# Substitutions in a nanobody against a Megasphaera DUF3343 protein

The target is a DUF3343 domain-containing protein from Megasphaera.

Target sequence: MTERYGLILFPETREAMTAEKEGRAHGLSVRIVPTPGKLVASCGFSLRYDLTGEDELYQFLQHLSVRTDGWYHASRQGLRTDYERWK

Starting nanobody, numbered sequentially along the chain: QVQLQESGGGLVQAGGSLRLSCAASGQGSRIIDMGWFRQAPGKEREFVALIDWKAGSPYYADSVQGRFTISRDNAETTVYLQMNSLKPEDTAVYYCAALAINKDNGRERDVYWGQGTQVTVSS

The predicted pose of the binder on its target:
Amino acid sequence: MTERYGLILFPETREAMTAEKEGRAHGLSVRIVPTPGKLVASCGFSLRYDLTGEDELYQFLQHLSVRTDGWYHASRQGLRTDYERWK
Amino acid sequence: QVQLQESGGGLVQAGGSLRLSCAASGQGSRIIDMGWFRQAPGKEREFVALIDWKAGSPYYADSVQGRFTISRDNAETTVYLQMNSLKPEDTAVYYCAALAINKDNGRERDVYWGQGTQVTVSS
Repeated sequence: MTERYGLILFPETREAMTAEKEGRAHGLSVRIVPTPGKLVASCGFSLRYDLTGEDELYQFLQHLSVRTDGWYHASRQGLRTDYERWK
Repeated sequence: QVQLQESGGGLVQAGGSLRLSCAASGQGSRIIDMGWFRQAPGKEREFVALIDWKAGSPYYADSVQGRFTISRDNAETTVYLQMNSLKPEDTAVYYCAALAINKDNGRERDVYWGQGTQVTVSS
């Protein structure tokens, strides 16, 4: 079974935590997860989100001027996950 | 490489308290962040609390804000989670997590996990 979801990387841990708090307060489905080891990142924590709300989340974080370090689409099959950069 | 050892889990009645500890050890790595995640049966692992090691700033999931306190001991490279006013919903395996950078490579960042410690809150 293939699982699909979004992943946002951030330049600092505090940015990731702010994004989760503000996104959840706005009713968006987001949660903090460890940054996958496959991705080169400035901090070890990232934000996972449901792809169905991607456009709303993207515009919301842009409006808040939250800094991000890449948006990815993940495809997970068992223990293997592939990442493709979206923005 | 970083090795993480959790302790302090157990069985406690609702309204009670527990204090978790996590000690980091190992060579060739520098700790950048440390914190706690938890996983209840049948659920995905979720963020609980973390501390930015350089700034010492704590951050908490909304579900534990005001009840849990994360703290650190720089000399021992140890993080603590004081859990007060425990609820049955807090029942989970609690995992220590650390972000570290490899001193030999200087570029790769990895997240290390402990074995987990069971916390059970009876109603």

All structures and binding effects described here are predicted by computation, and none comes from experiment.

## Trial 1: L50K

Leu50, in the binder's CDR2, rests against target Thr13, Met17 and Phe45. With lysine in its place, predicted affinity falls, and the starting sequence remains the working design. The variant cannot be placed reliably on the target. A plausible cause is the cost of stripping water from a charged amine beside methionine and phenylalanine.

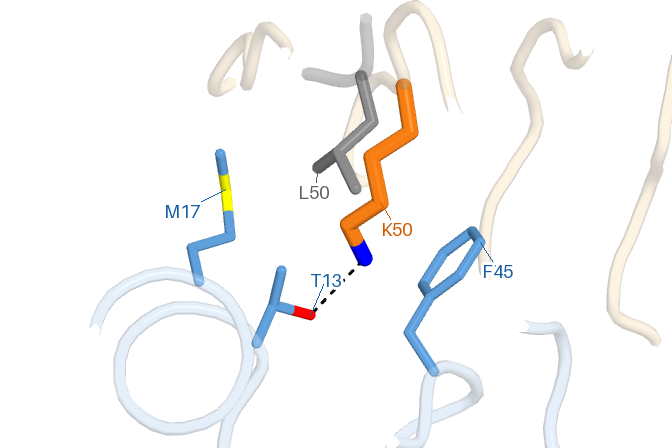
L50K beside target Thr13, Met17 and Phe45, with the old side chain gray, the new one orange and the target residues blue. Throughout, dashed lines are the polar contacts of just the one model drawn; the text counts only contacts that most of the models share.

## Trial 2: D33E and V111I

Binder Asp33, in CDR1, hydrogen-bonds to target Thr13 and contacts Phe45, while Val111 in CDR3 meets target Pro34. Each substitution adds a carbon while preserving chemical character. The pair is predicted to be damaging and is dropped. No dependable binding geometry emerges, so it is unclear which position resists the extra size.

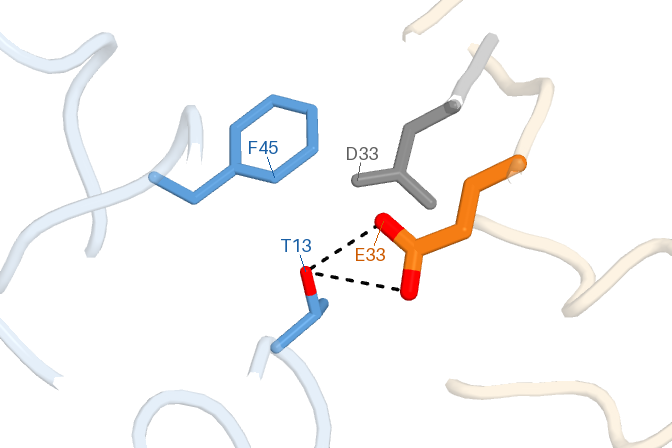
D33E with target Thr13 and Phe45.

## Trial 3: G106P

Proline replaces Gly106, a CDR3 residue with no lasting target contact. Predicted affinity is essentially unchanged, and the working design keeps glycine. The proline also stays clear of the target, although binder Arg109 loses its hydrogen bond to the backbone of target Ser42. The loop appears to accept a stiffer residue here without profiting from it.

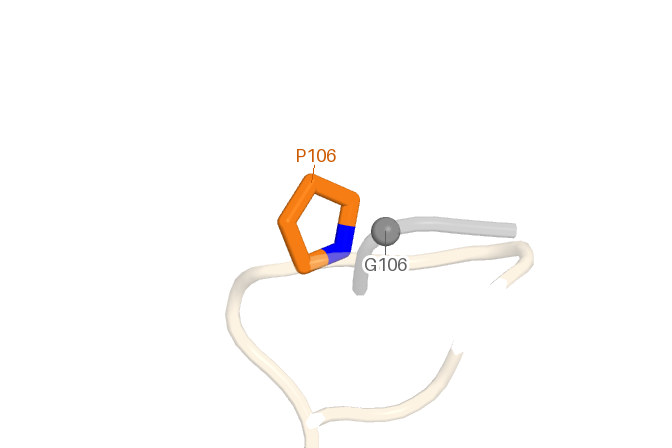
G106P, with the old binder laid onto the new pose and no target residue near enough to draw.

## Trial 4: I101K and V111L

Both substitutions lie in CDR3, where Ile101 has no stable partner and Val111 touches target Pro34. Predicted affinity rises, and both enter the working design.

Binder Lys101 makes no steady contact, and Leu111 only grazes target Pro34, Gly44 and Phe45. Elsewhere, binder Glu44 gains a salt bridge to target Arg76 while losing its packing against Arg31, and binder Asp62 pairs with target Arg24. A small adjustment in the nanobody's seating may explain the gain, which cannot be assigned to either substitution alone.

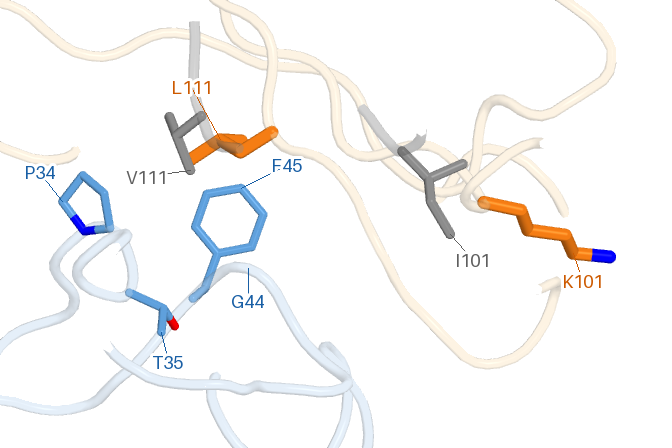
V111L and I101K with target Pro34, Thr35, Gly44 and Phe45.

## Trial 5: L50E and L111N

Polar residues replace binder Leu50, now resting on target Met17 and Phe45, and binder Leu111, which skims target Pro34, Gly44 and Phe45. Predicted affinity falls sharply, so both leucines stay. The complex is too uncertain to supply contacts, but placing a carboxylate and an amide against largely nonpolar surface probably gives up useful hydrophobic burial.

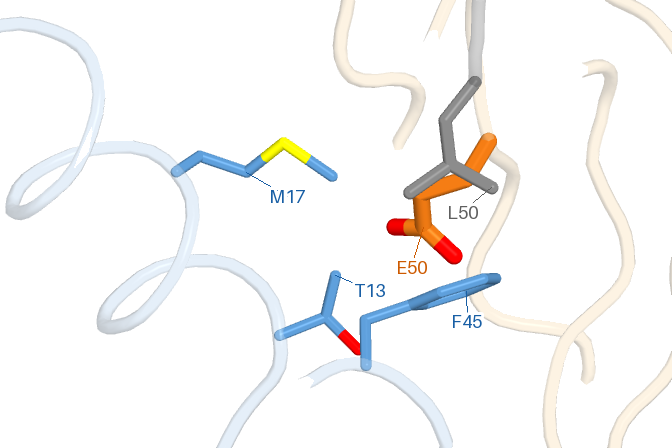
L50E near target Thr13, Met17 and Phe45.

## Trial 6: D52G and Y59H

In CDR2, glycine replaces Asp52, which has no persistent target contact, and histidine replaces Tyr59, which lies against target Met17. The combination is predicted to be severely damaging and is discarded. It yields no trustworthy pose. The smaller, more polar ring may cover the methionine poorly, or glycine may loosen the loop.

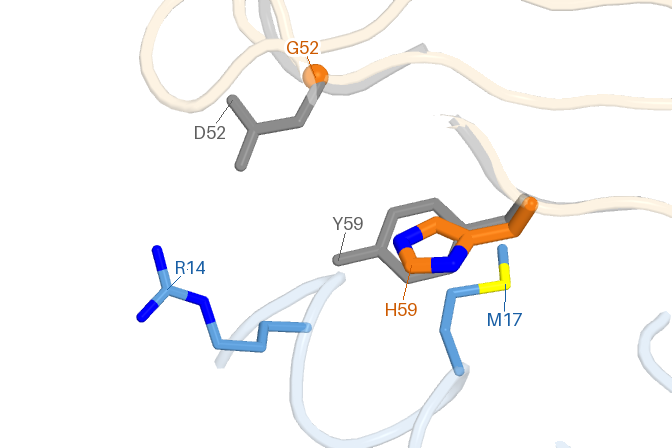
Y59H and D52G with target Arg14 and Met17, the variant laid onto the earlier design's pose.

## Trial 7: L99D

Leu99 of CDR3, which sits against target Gly44 and Phe45, becomes aspartate. This substitution is predicted to be advantageous and joins the working design. Binder Asp99 forms a hydrogen bond to the backbone of target Gly44. A carboxylate can accept a bond from a backbone NH, as leucine cannot, so the gain probably comes from satisfying a polar group on this target loop.

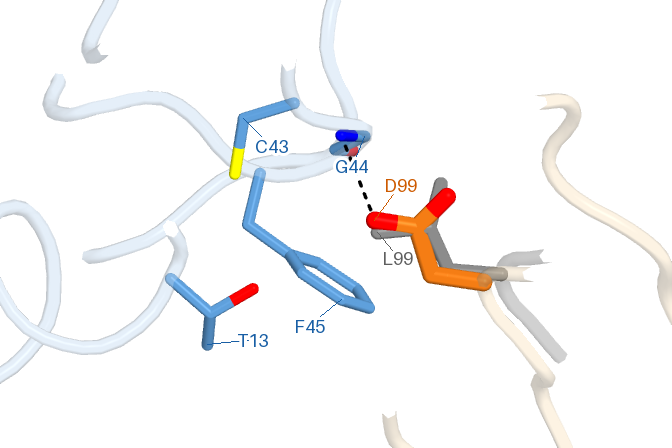
L99D among target Thr13, Cys43, Gly44 and Phe45.

## Trial 8: Y59L

Binder Tyr59, the neighbor of target Met17, is changed alone to leucine. Predicted affinity falls steeply, and tyrosine is retained.

The leucine touches target Met17, Glu20, Lys21 and Ile32, but binder Glu44 loses its salt bridge to target Arg31, and binder Phe47 parts from target Met17. The tyrosine seems to support an arrangement on which other contacts depend. Touching more residues locally need not improve the whole interface.

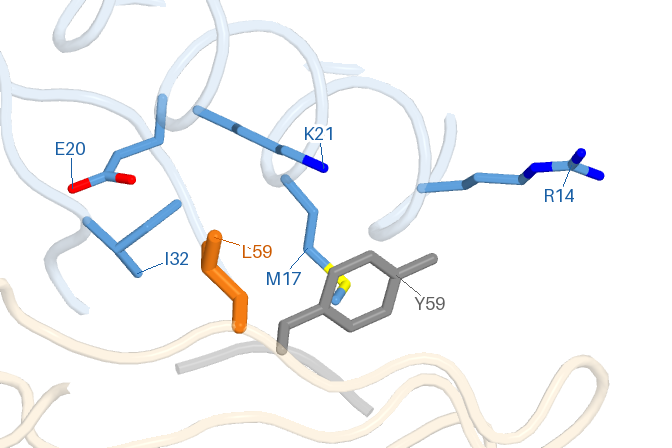
Y59L with target Arg14, Met17, Glu20, Lys21 and Ile32.

## Trial 9: D33F and Y59M

Phenylalanine replaces binder Asp33, which hydrogen-bonds to target Thr13 and lies against it and Phe45. Methionine replaces binder Tyr59 beside target Met17. Together they are predicted to be very damaging, and neither is kept. No reliable complex is available to inspect. Phenylalanine cannot reproduce the hydrogen bond and methionine lacks the phenolic ring, so either loss could matter.

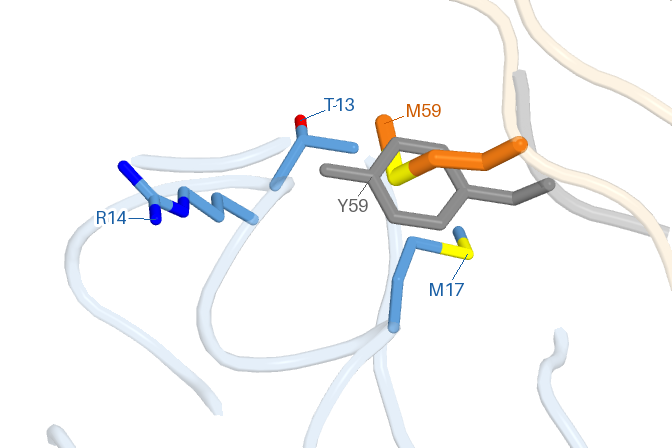
Y59M beside target Thr13, Arg14 and Met17.

## Trial 10: R109S and D110R

In CDR3, Arg109 hydrogen-bonds to the backbone of target Ser42 and touches Cys43, while binder Asp110 has no regular partner. When they become serine and arginine, predicted affinity rises, and the working design takes both.

Binder Ser109 preserves those contacts and adds a backbone-to-backbone hydrogen bond with target Ala41. Binder Arg110 makes no lasting contact. The smaller side chain at 109 may let the main chains approach each other, although the charge reversal at 110 could also contribute.

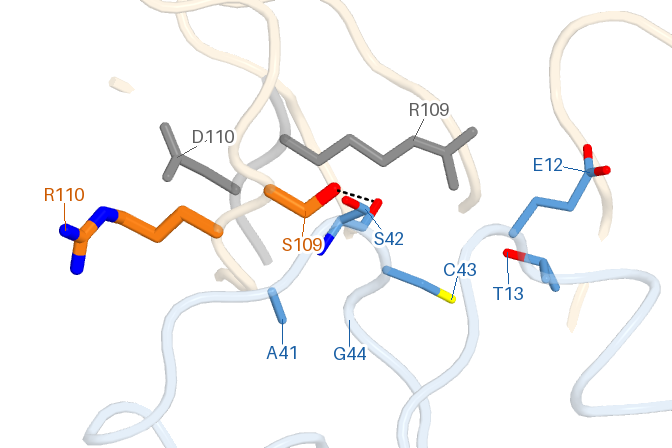
R109S and D110R with target Glu12, Thr13 and Ala41 through Gly44.

## Trial 11: N102S and S109G

Serine replaces Asn102, a CDR3 residue without steady target contact, and glycine replaces binder Ser109, which engages target Ala41, Ser42 and Cys43. Predicted affinity falls, leaving the working design as it is. Binder Gly109 merely brushes target Ala41 and Ser42, and binder Asp99 loses the contact it has by now made with target Phe45. Glycine's flexibility may undo the hydrogen-bonded pairing, though an effect from position 102 is not excluded.

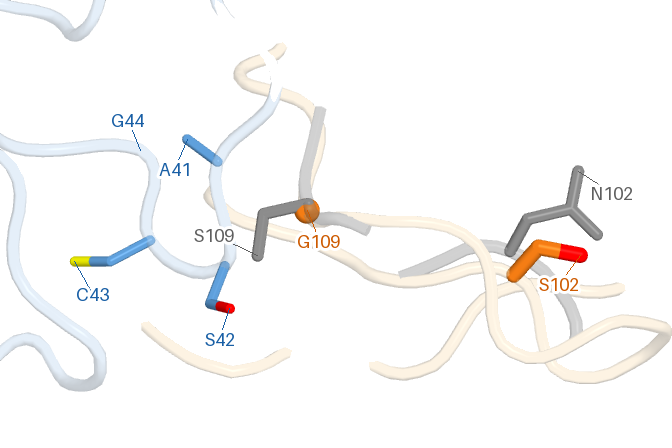
S109G and N102S with target Ala41, Ser42, Cys43 and Gly44.

## Trial 12: E108P

Glu108 in CDR3 leans on target Val40. Proline here is predicted to be damaging and is not adopted. It still meets target Val40, and binder Leu50 gains contact with target Thr13, so the contacts do not explain the loss. Proline may restrict the backbone unfavorably next to binder Ser109.

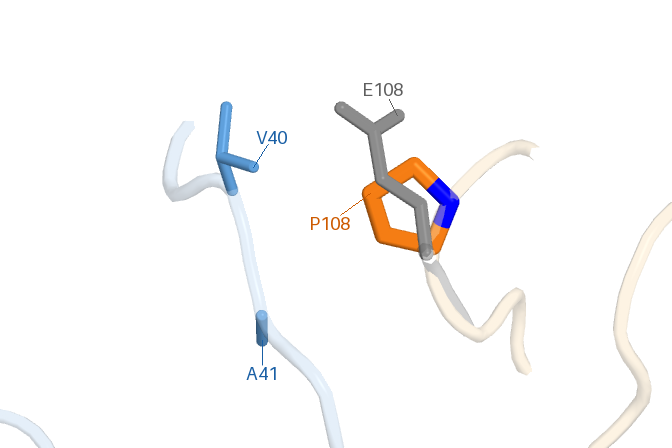
E108P next to target Val40 and Ala41.

## Trial 13: W53F and K103L

Neither Trp53 in CDR2 nor Lys103 in CDR3 consistently touches the target. Their replacement by phenylalanine and leucine is predicted to be tolerated, with no clear gain, and is not carried forward. Neither new residue engages the target. Binder Lys101 takes over from Ser109 in bonding to the backbone of target Ser42, and binder Leu50 reaches target Thr13, suggesting a roughly even exchange.

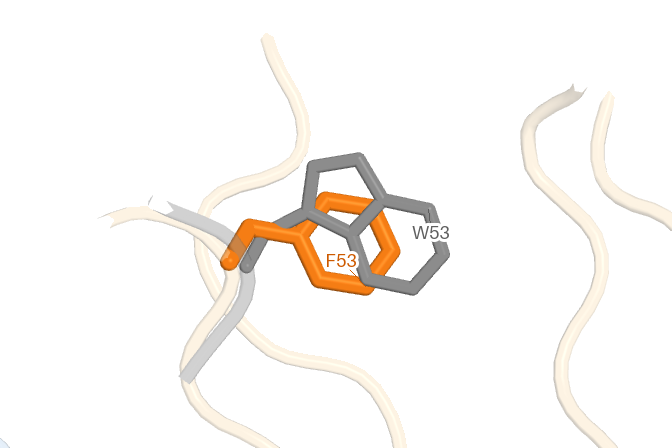
W53F, with no target residue close enough to be shown.

## Trial 14: L50D

Aspartate replaces binder Leu50 against target Met17 and Phe45. Predicted affinity falls, and leucine stays.

The aspartate touches the same residues. Binder Tyr59 gains a hydrogen bond to target Glu20, as does binder Lys101 to the backbone of target Ser42, while binder Asp99 loses contact with target Phe45. The cost of burying a charge probably outweighs the new bonds, an interpretation that also fits the lysine and glutamate variants at position 50.

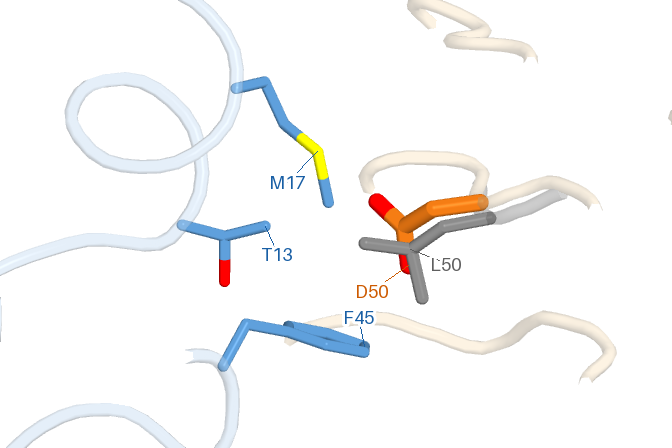
L50D with target Thr13, Met17 and Phe45.

## Trial 15: E108G and S109A

These CDR3 substitutions trim Glu108, which contacts target Val40, and Ser109, which engages target Ala41 through Cys43. The pair is predicted to be damaging and is set aside.

Binder Gly108 leaves target Val40 and only just reaches Ala41. Binder Ala109 keeps the backbone bond to target Ala41 and the Cys43 contact, but loses the bond to Ser42. Binder Leu50 picks up target Thr13. Either the lost packing or the missing hydroxyl could account for the decline.

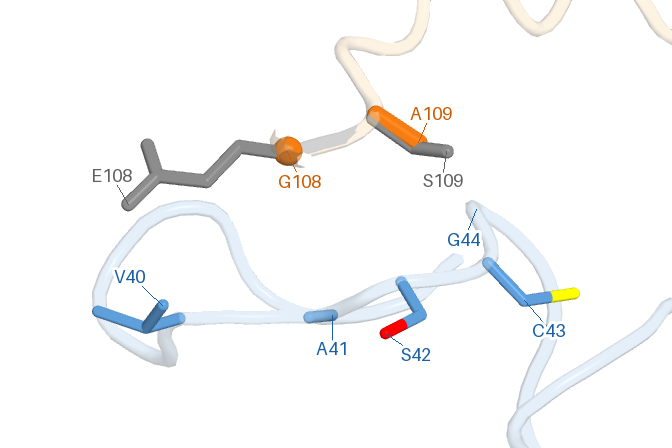
S109A and E108G along target Val40 through Gly44.

## Trial 16: D33Y and D99E

Binder Asp33 hydrogen-bonds to target Thr13, binder Asp99 to the backbone of target Gly44, and both touch target Phe45. With tyrosine and glutamate in their places, predicted affinity falls, so the aspartates remain.

Binder Tyr33 lies against target Thr13 and Met17, while binder Glu99 bonds to target Thr13 and the Gly44 backbone. Neither retains the Phe45 contact. Binder Phe47 loses target Met17, binder Asp62 adds packing against target Arg24, and binder Ser109 shifts its backbone pairing from target Ala41 to Ser42. The larger residues seem to rearrange the interface at the expense of nonpolar contact.

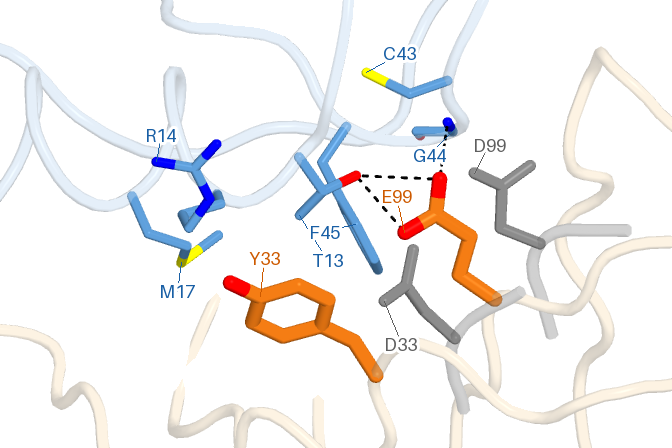
D99E and D33Y with target Thr13, Arg14, Met17 and Cys43 through Phe45.

## Trial 17: S109R and L111P

Arginine returns in place of binder Ser109, the partner of target Ala41 through Cys43. Proline replaces binder Leu111, now settled against target Pro34 and Phe45. Predicted affinity falls markedly, and both are rejected.

Binder Arg109 holds no steady contact and Pro111 keeps only target Pro34, while binder Tyr59 gains contact with target Arg14. Since arginine at 109 reaches the target in earlier designs, its detachment may reflect its altered neighbors, particularly a proline that could reshape CDR3.

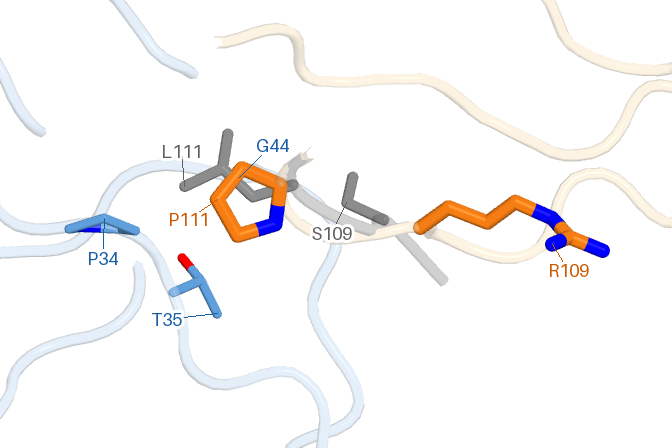
S109R and L111P with target Pro34, Thr35 and Gly44, the old binder laid onto the new pose.

## Trial 18: D33R and Y59F

Binder Asp33, beside target Thr13 and Phe45, becomes arginine, and binder Tyr59, on target Met17, loses its hydroxyl. The pair is predicted to be strongly damaging and is not kept.

Binder Arg33 still hydrogen-bonds to target Thr13 and touches it, Cys43 and Phe45. Binder Phe59 meets target Thr13, Arg14 and Met17, and binder Asp52 gains a hydrogen bond to target Thr13. These contacts do not explain the loss. Arginine's bulk or charge may be unsuitable, or the tyrosine hydroxyl may matter.

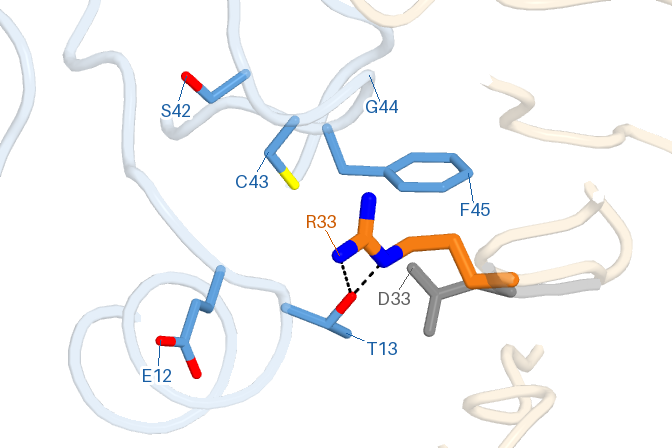
D33R with target Glu12, Thr13 and Ser42 through Phe45.

## The design with L99D, I101K, R109S, D110R and V111L

The best design overall combines the substitutions from trials 4, 7 and 10, all in CDR3. Its predicted affinity is far above that of the starting nanobody, and its interface is modelled with confidence.

Final sequence: QVQLQESGGGLVQAGGSLRLSCAASGQGSRIIDMGWFRQAPGKEREFVALIDWKAGSPYYADSVQGRFTISRDNAETTVYLQMNSLKPEDTAVYYCAADAKNKDNGRESRLYWGQGTQVTVSS

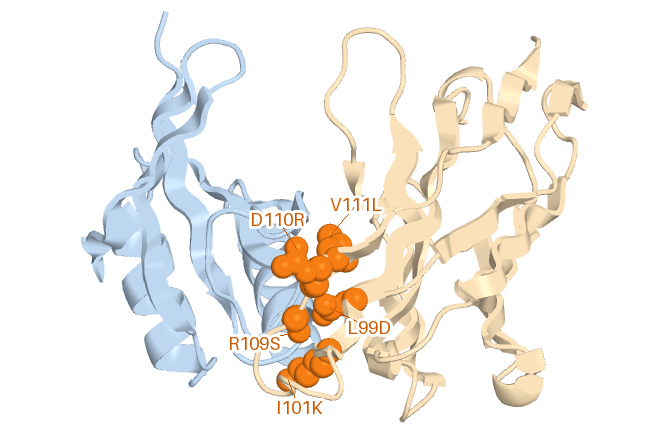
The whole final complex, with the target pale blue, the binder pale orange and the side chains that differ from the start as orange spheres.

## What the predictions favor

The predictions favor hydrophobic and aromatic binder residues over target Met17, Ile32, Pro34 and Phe45. Binder Leu50, Tyr59 and Leu111 provide this cover, together with framework Phe37, Phe47 and Trp113, whose roles are inferred from contacts alone. Single substitutions argue against a charge at 50 or leucine at 59, and every variant lacking Tyr59 fares much worse.

Nearby, short polar side chains are favored: binder Asp33 for target Thr13, binder Asp99 for the backbone of target Gly44, and binder Ser109 for the backbone of target Ala41 and Ser42. Binder Glu108 adds contact with target Val40. Acidic framework residues, not varied here, complement the target's arginines, with binder Glu44 pairing with Arg31, Arg48 and Arg76, and binder Asp62 with Arg24.

The predictions disfavor proline at binder position 108. Less certainly, because the substitutions come in pairs, they also disfavor larger residues at 33, trimming Ser109, and asparagine or proline at 111. Binder positions 53, 103 and 106 make no steady contact and accept the substitutions tried with little predicted effect.